Designing an antibody Fv against a phage tail protein

An arginine projecting from a helix, with leucines on either side and an acidic loop nearby, marks the site on this phage tail protein. All structures and outcomes here are computed, and none is measured.

Target: MTIFFSPTTGAFYDDAFWEAPLPDDAVEISAEDHAALLEAASTGKVIQAGPDGAPVAVDAPTPPIVTLAALARRRRDLEVDRLRWLIERHRDEIALGLTTTLTPEDFTLVLQHLQALRDVPEQPGFPEQIDWPELPPELLPAAA

Starting Fv: VH: EVQLLESGGDLIQPGGSLRLSCAASGVTVSSYDMSWVRQAPGKGLEWVSIIRRRGSTHYADSVKGRFTISRDNSKNTLYLQMHSLRAEDTAVYYCARDNNLLGMDVWGKGTTVTVSS VL: DIVMTQSPSFLSASVGDRVTITCRASQGIDIFLAWYQQKPGKAPKLLIQAAEFLHSGVPSRFSGSGSGTEFTLTISSLQPEDFATYYCQQDFIYPWTFGQGTKVEIK

Computed backbone of the complex, before any changes:
């Protein structure tokens, strides 16, 4: 059994059952080193190419803060969109002199929720820790 | 090092009650959204319940009204109180830490609940 | 409830194969789908968050894609340690739901 590592693909290759050509940069490693690297990976370490092309186990990197912030803003915007028609309906009902579907108290909860969503990026732990606001489920629209 | 350890699984008769515990170390349970997930023998994963950082709770339809998720911040422990147990509640129960509603990134080893006559 | 349907339920593959697993949601979940790996007798491990973002410590041979209702998990070159069961899970609307699982076995 001969084990190889490719720095470009970051993968191990066993030539016993490999049906495709090895990557051009594949380097041989011992079975002992392979087992040690798999053990390190099982504890959350990342296998990457070292300076000489041989695999090394390093601590996992922290996810990029920019990516986490973008994901959070995307969820916030989706939650805001789910509320938009409730707000529009309430305002239309008032303008037409109709009995509103939401009580004034419940509409205030909807507006407070909207503001809490807008304020998510200002939370002290943002974007690494986020305290997502919730609206009582009975106020949310049926699945749209 | 963040670790979660479940306990309290047992063999119990239908209609019985049981409380599962999840002791946490390396993490403060009140600082995260925390979930219970179960897996019946030979079956897939089923989300059971979550308690949010602010304390609100949500449940799968199959357990609503029978199970209650809670936590004790002074003991850094998550609980699942189960009542009116049924054969279909037989499973390994995992507690898990949620990562900002982007998936459960830390899991315990599980505790086994068996409901049988 | 949002039903998550994985395809295939079983997959037989050789080391080095490219493996693709599909997950479909019964209604739109945008990108809020996670992928998990589970080996027998072990707790699941998070692989992918928000459809495409690798969790810390996950090898780069894993990748995810999709949005809306259709998602894929791809393993570019299957390794011996990748033989496991894979689950997708939506975390957009309660109750959260998992797919039924895809078992990846050695050919």
């Amino acid at each position: 059994m001969t084990i190889f590592f490719s720095p470009t693909t970051g993968a191990f290759y066993d030539d016993a059952f490999w049906e495709a050509p090895l990557p051009d940069d594949a380097v041989e490693i011992s079975a002992e080193d392979h087992a040690a690297l798999l053990e390190a990976a099982s504890t959350g370490k990342v296998i990457q190419a070292g300076p000489d092309g041989a695999p090394v186990a390093v601590d996992a990197p922290t996810p990029p803060i920019v990516t986490l912030a973008a994901l959070a803003r995307r969820r916030r915007d989706l939650e805001v969109d789910r509320l938009r028609w409730l707000i529009e309906r309430h305002r239309d009902e008032i303008a037409l002199g109709l009995t509103t579907t939401l009580t004034p108290e419940d509409f205030t909860l909807v507006l407070q929720h909207l503001q809490a969503l807008r304020d998510v990026p200002e939370q002290p732990g943002f974007p690494e820790q986020i305290d997502w606001p919730e609206l009582p489920p009975e106020l949310l629209p049926a699945a749209a | 090092e963040v670790q979660l350890l479940e306990s309290g699984g047992d063999l119990i008769q239908p209609g019985g009650s049981l409380r599962l515990s999840c002791a946490a170390s390396g993490v403060t349970v009140s600082s995260y959204d925390m979930s219970w997930v179960r897996q019946a023998p030979g079956k897939g994963l089923e989300w059971v319940s979550i308690i949010r950082r602010r304390g609100s709770t949500h449940y799968a339809d199959s357990v609503k009204g029978r199970f209650t998720i809670s936590r004790d911040n002074s003991k850094n422990t998550l609980y699942l109180q189960m009542h009116s147990l049924r054969a279909e509640d037989t499973a390994v129960y995992y507690c898990a830490r949620d990562n900002n509603l982007l998936g459960m990134d830390v899991w315990g080893k599980g505790t086994t609940v068996t409901v049988s006559s | 409830d949002i039903v998550m349907t994985q395809s295939p339920s079983f997959l037989s593959a050789s080391v080095g194969d490219r493996v693709t697993i599909t997950c479909r949601a019964s209604q739109g979940i945008d990108i809020f789908l996670a992928w998990y790996q589970q080996k027998p007798g072990k707790a699941p491990k998070l692989l992918i968050q928000a459809a495409e973002f690798l969790h810390s410590g996950v090898p780069s041979r894993f990748s995810g894609s999709g949005s809306g209702t259709e998602f894929t998990l791809t393993i570019s070159s299957l390794q011996p340690e990748d033989f496991a069961t894979y689950y997708c899970q939506q975390d957009f609307i309660y109750p959260w739901t998992f797919g039924q699982g895809t078992k990846v076995e050695i050919k």

Numbering runs sequentially along each chain. The arginine is target R75, initially held by heavy-chain L101 and light-chain F32 and D91. Heavy-chain CDR2 faces target D131 and E134.

1. Light-chain F92→W enlarges a CDR3 ring that rests on target L78. Predicted recognition improves over the start, making this the best design so far. W92 reaches target R75, L78, E79 and R82, and its backbone hydrogen-bonds to R75. The broader indole probably covers the helix better.

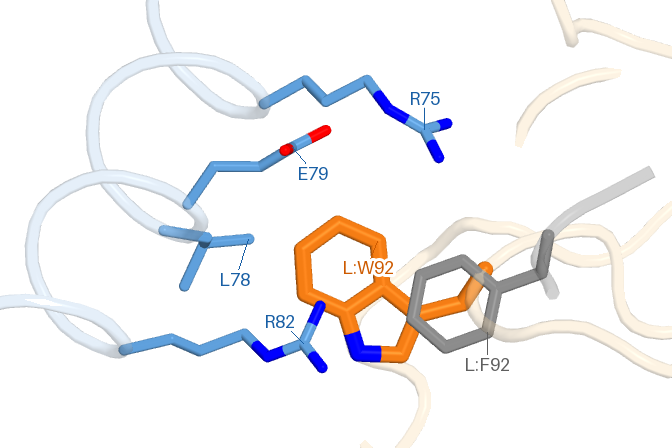
Light-chain F92→W beside target R75, L78, E79 and R82, with the old side chain gray, the new one orange and target residues blue. In every panel, a dashed line is a polar contact in that particular model; the text follows the consensus of the predictions, so the two can differ.

2. Light-chain I31→V shortens a CDR1 residue lying against target R74. Modelled affinity is similar to that of the best design so far, so I31 stays. Valine still touches R74, suggesting the extra carbon adds little.

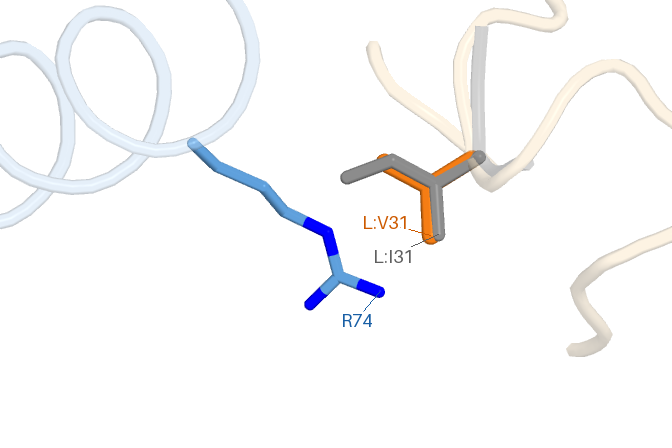
Light-chain I31→V beside target R74.

3. Light-chain D30→S + F32→Y replaces an aspartate that pairs with target R74 and touches L78, and adds a hydroxyl to the ring against R75 and L78. Predicted affinity declines sharply. No reliable complex emerges. The lost charge or a poorly accommodated hydroxyl could be responsible.

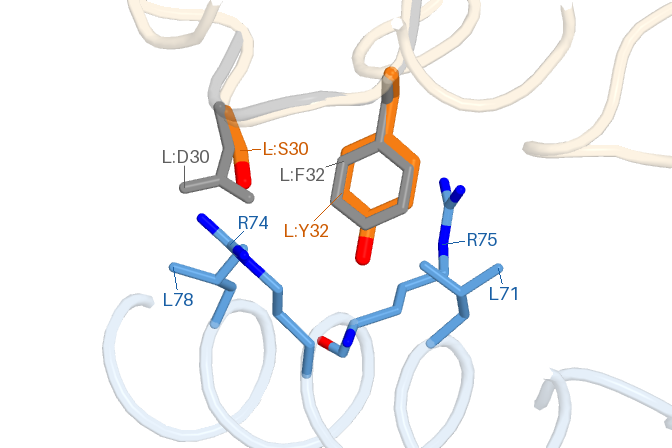
Light-chain D30→S + F32→Y overlaid near target L71, R74, R75 and L78.

4. Light-chain D30→R alone reverses the charge facing target R74. The modelled complex is weaker. R30 pairs with target D81 instead, the Fv shifts, and despite some new contacts, light-chain A50, F53 and W92 lose packing against target L71, T67 and R75, respectively. An acid seems better suited to this arginine-rich helix.

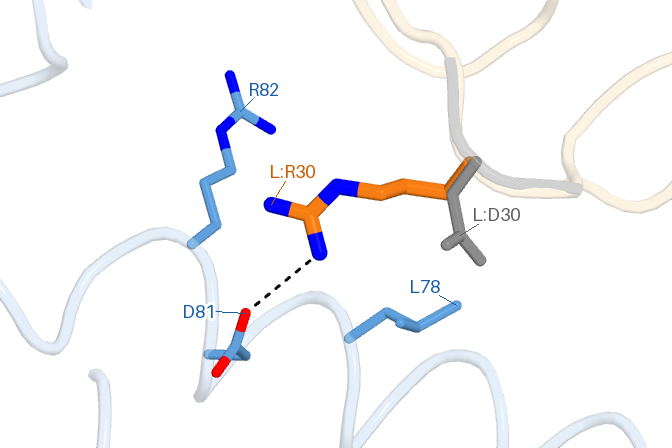
Light-chain D30→R beside target L78, D81 and R82.

5. Light-chain I31→G + W92→F removes the side chain against target R74 and shrinks the ring spanning R75 to R82. Predicted recognition is poorer than in the best design so far. In a shifted pose, G31 only grazes R74 and F92 keeps just R82. This fits the earlier preference for tryptophan, though glycine may also cost something.

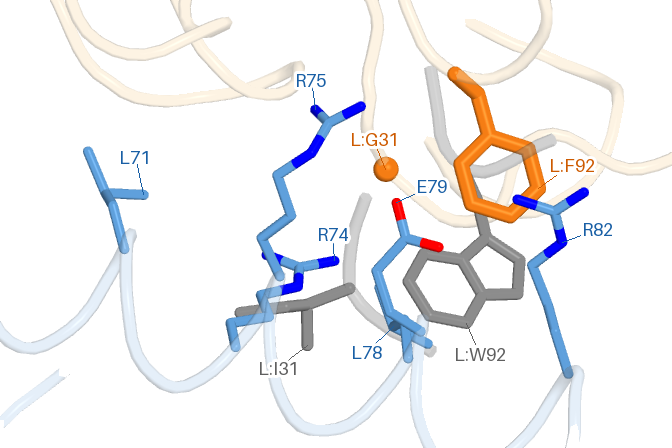
Light-chain I31→G + W92→F beside target R74, R75, L78 and R82.

6. Heavy-chain V29→I enlarges a CDR1 residue with no lasting target contact. Expected affinity is similar, and V29 stays. Isoleucine makes no steady contact either, which probably explains the indifference.

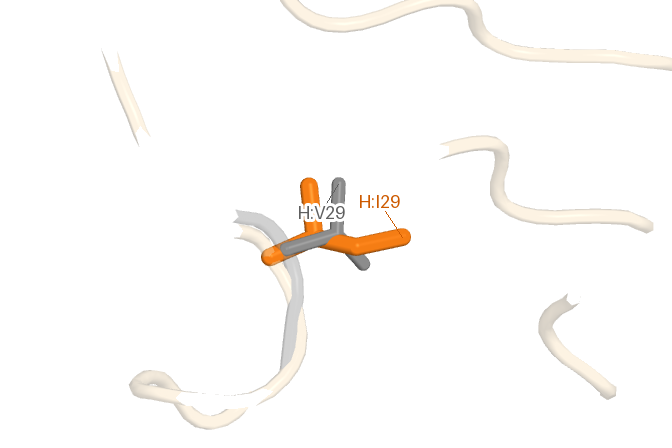
Heavy-chain V29→I, with no target residue close enough to draw.

7. Heavy-chain H58→L + light-chain I31→D removes a hydrogen-bond partner of target E134 and puts an acid where isoleucine meets R74. Computed affinity declines steeply. The Fv cannot be placed with confidence. Leucine cannot replace the hydrogen bond, and aspartate may lose useful nonpolar packing, but their effects are not separated.

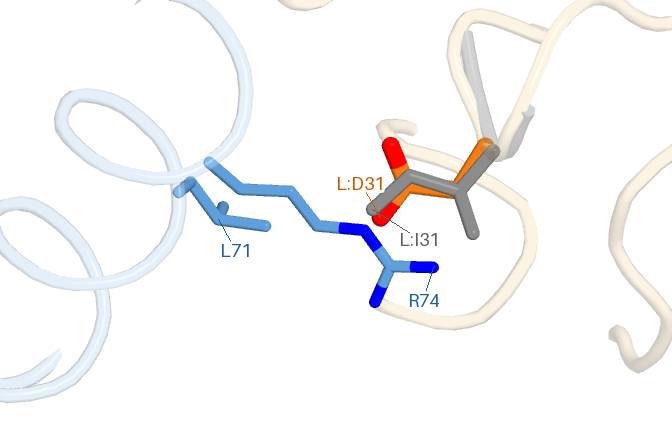
Light-chain I31→D overlaid near target L71 and R74.

8. Light-chain A50→L + F53→L alters two CDR2 residues on target L71, with F53 also touching T67. The predicted complex is much weaker. L50 still meets L71, but the pose moves and L53 lies against target P63. Crowding at position 50 or loss of the ring may displace the loop.

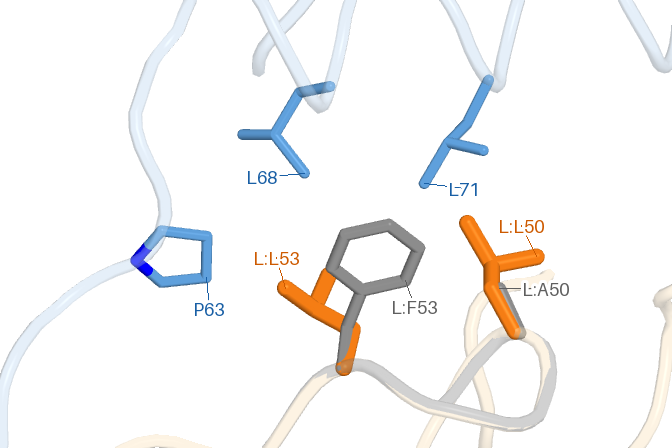
Light-chain A50→L + F53→L beside target P63, L68 and L71.

9. Heavy-chain S56→N + L101→G changes a hydrogen-bond partner of target E134 and removes a CDR3 side chain against R75 and W132. Predicted recognition about equals that of the best design so far, so neither is kept. N56 retains the bond and adds packing, while G101 scarcely reaches R75. The shifted pose brings a salt bridge between heavy-chain R53 and target D131, so gains may offset losses.

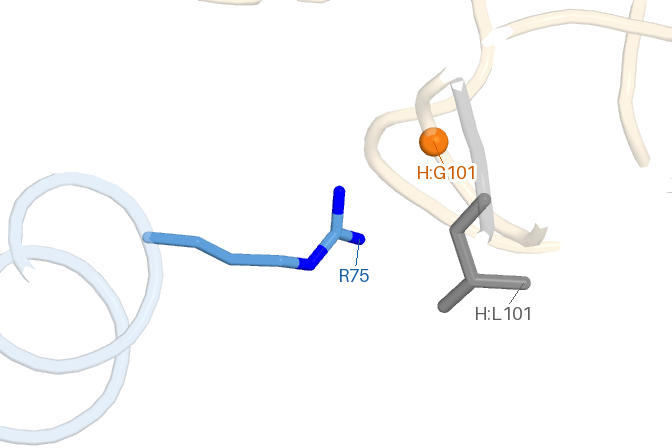
Heavy-chain L101→G beside target R75.

10. Light-chain D30→W + W92→E replaces both the acid paired with target R74 and the indole covering the helix. Modelled affinity is far lower. There is no dependable pose to inspect, but the result agrees with earlier setbacks on replacing D30 or W92. Glutamate might also repel target E79.

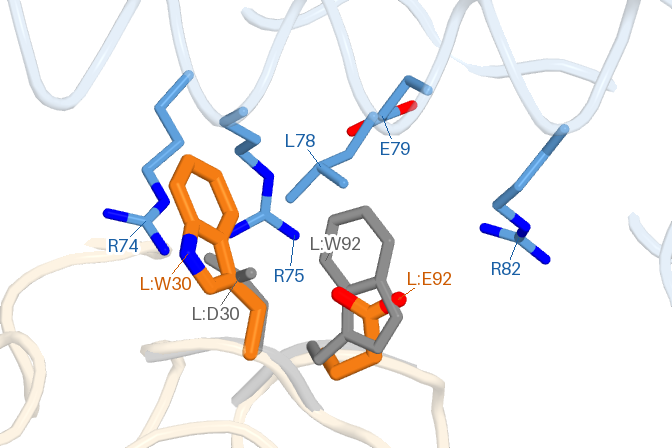
Light-chain D30→W + W92→E overlaid near target R74, R75, L78, E79 and R82.

11. Heavy-chain N100→L + light-chain I93→W removes an amide that hydrogen-bonds to the backbone of target E128 and I130, and enlarges a residue touching R82. Predicted affinity falls a long way. The binding geometry is uncertain, leaving lost hydrogen bonds and excess bulk both plausible causes.

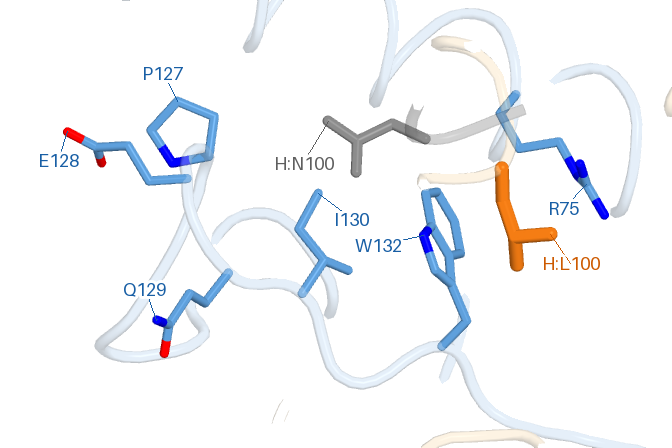
Heavy-chain N100→L near target R75, E128, I130 and W132.

12. Heavy-chain R52→Y replaces an arginine that forms a salt bridge with target E134 and hydrogen-bonds to the W132 backbone. The complex is expected to be far weaker. No convincing pose remains. This single substitution pins the loss on position 52, probably because tyrosine cannot supply the positive charge.

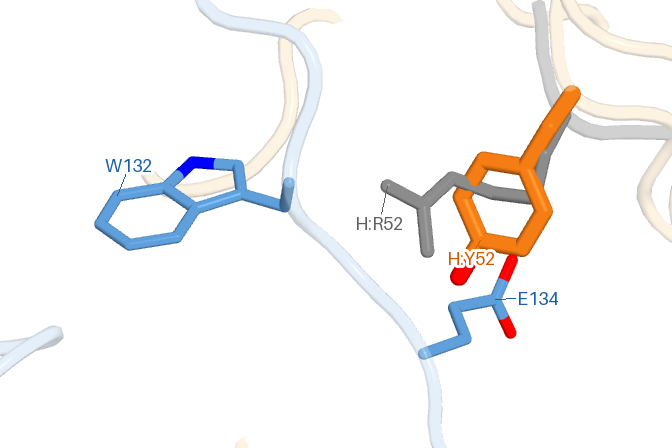
Heavy-chain R52→Y overlaid near target W132 and E134.

13. Heavy-chain R53→L + R54→K changes one arginine that only brushes target Q129 to D131 and another paired with D131. Computed recognition is about equal, and both arginines stay. The pose adjusts, L53 rests against D131, and K54 keeps the salt bridge. Either cation may suffice at position 54.

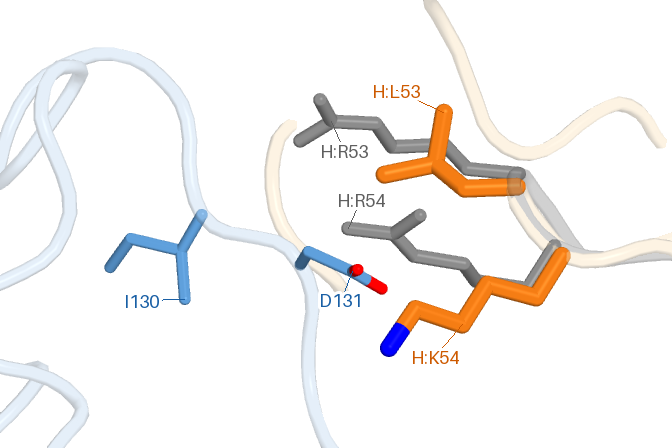
Heavy-chain R53→L + R54→K beside target I130 and D131.

14. Heavy-chain S31→Y + light-chain F32→L changes a serine that skims target Q129 and the ring against R75 and L78. Predicted affinity is similar, so neither carries forward. Y31 finds no steady partner, L32 keeps L78, and light-chain W92 loses its R75 packing. New heavy-chain contacts in the shifted pose, N100 with target P127 and L102 with target L71, may compensate.

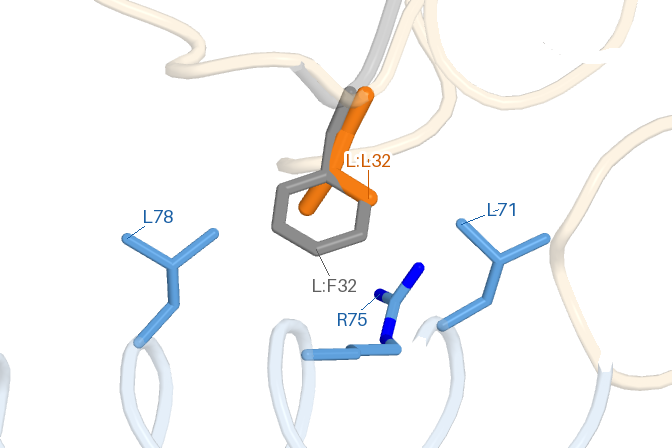
Light-chain F32→L beside target L71, R75 and L78.

15. Heavy-chain N100→M + light-chain F53→Q replaces the amide bonded to target E128 and I130 and the ring on T67 and L71. Modelled affinity improves, and both join the best design so far. M100 lies against target R75 and W132, its backbone hydrogen-bonding to R75, while Q53 hardly reaches L71. As the pose shifts, heavy-chain L101 gains target L68, R53 takes over the D131 salt bridge from R54, and R52 loses some contacts. Flexible methionine may suit the surface between arginine and indole, but neither substitution is tested alone.

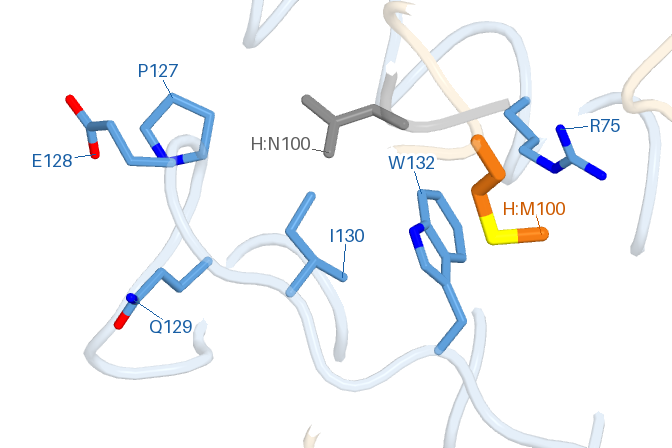
Heavy-chain N100→M near target R75, E128, I130 and W132.

16. Light-chain Q27→F + D91→N changes a CDR1 residue with no steady contact and neutralizes a CDR3 residue whose backbone bonds to target R75. The predicted complex is tighter, and both are kept. N91 preserves that bond, F27 settles on target A143 and A144, and light-chain I93 gains A143 as the pose adjusts. Nonpolar contact with the target's tail is a plausible reason, though removing the charge may contribute.

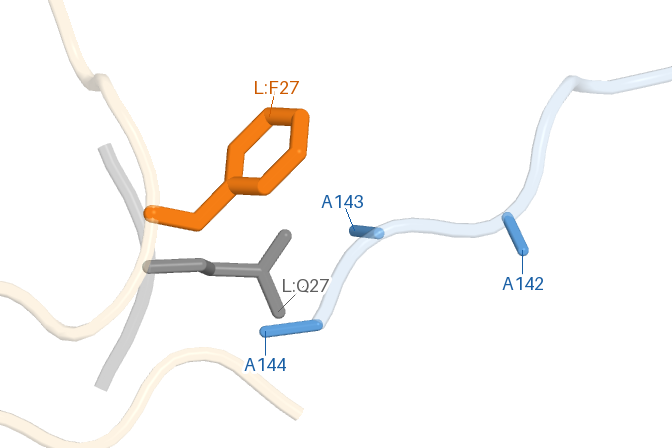
Light-chain Q27→F beside target A142, A143 and A144.

Variant 16 is the best overall and is predicted to bind far better than the start. It carries heavy-chain N100→M and light-chain Q27→F + F53→Q + D91→N + F92→W.

Final Fv: VH: EVQLLESGGDLIQPGGSLRLSCAASGVTVSSYDMSWVRQAPGKGLEWVSIIRRRGSTHYADSVKGRFTISRDNSKNTLYLQMHSLRAEDTAVYYCARDNMLLGMDVWGKGTTVTVSS VL: DIVMTQSPSFLSASVGDRVTITCRASFGIDIFLAWYQQKPGKAPKLLIQAAEQLHSGVPSRFSGSGSGTEFTLTISSLQPEDFATYYCQQNWIYPWTFGQGTKVEIK

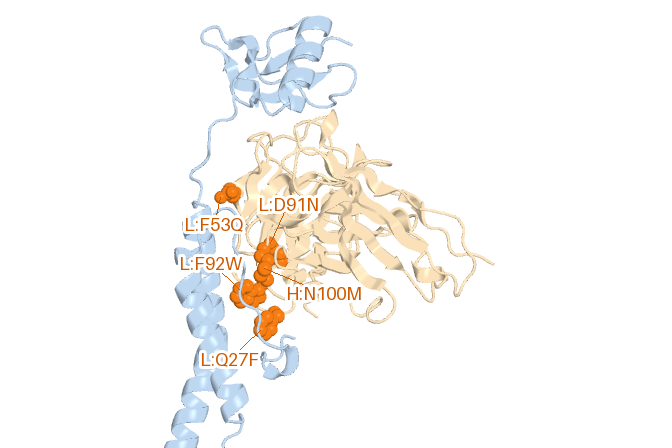
The final complex, with the target pale blue, the binder pale orange and side chains that differ from the start as orange spheres.

The predictions favor surrounding target R75 with large, mostly nonpolar side chains and backbone hydrogen bonds. Light-chain W92 has the clearest support, with heavy-chain M100 and L101 covering R75 and W132. Charges should complement the target: light-chain D30 for R74, heavy-chain R52 for E134 (alongside polar S56 and H58), and a cation at heavy-chain 54 for D131. Light-chain F27 covers the tail, N91 bonds to target R75, and Q53 ends up bonded to the target's V66 backbone, although these, like heavy-chain M100, are supported only in pairs.

The predictions disfavor reversing the charge at light-chain 30 or putting tyrosine at heavy-chain 52. Extra bulk at light-chain 50 or 93, an acid at light-chain 31 or 92, and leucine at heavy-chain 58 also look risky, but each appears only alongside another substitution.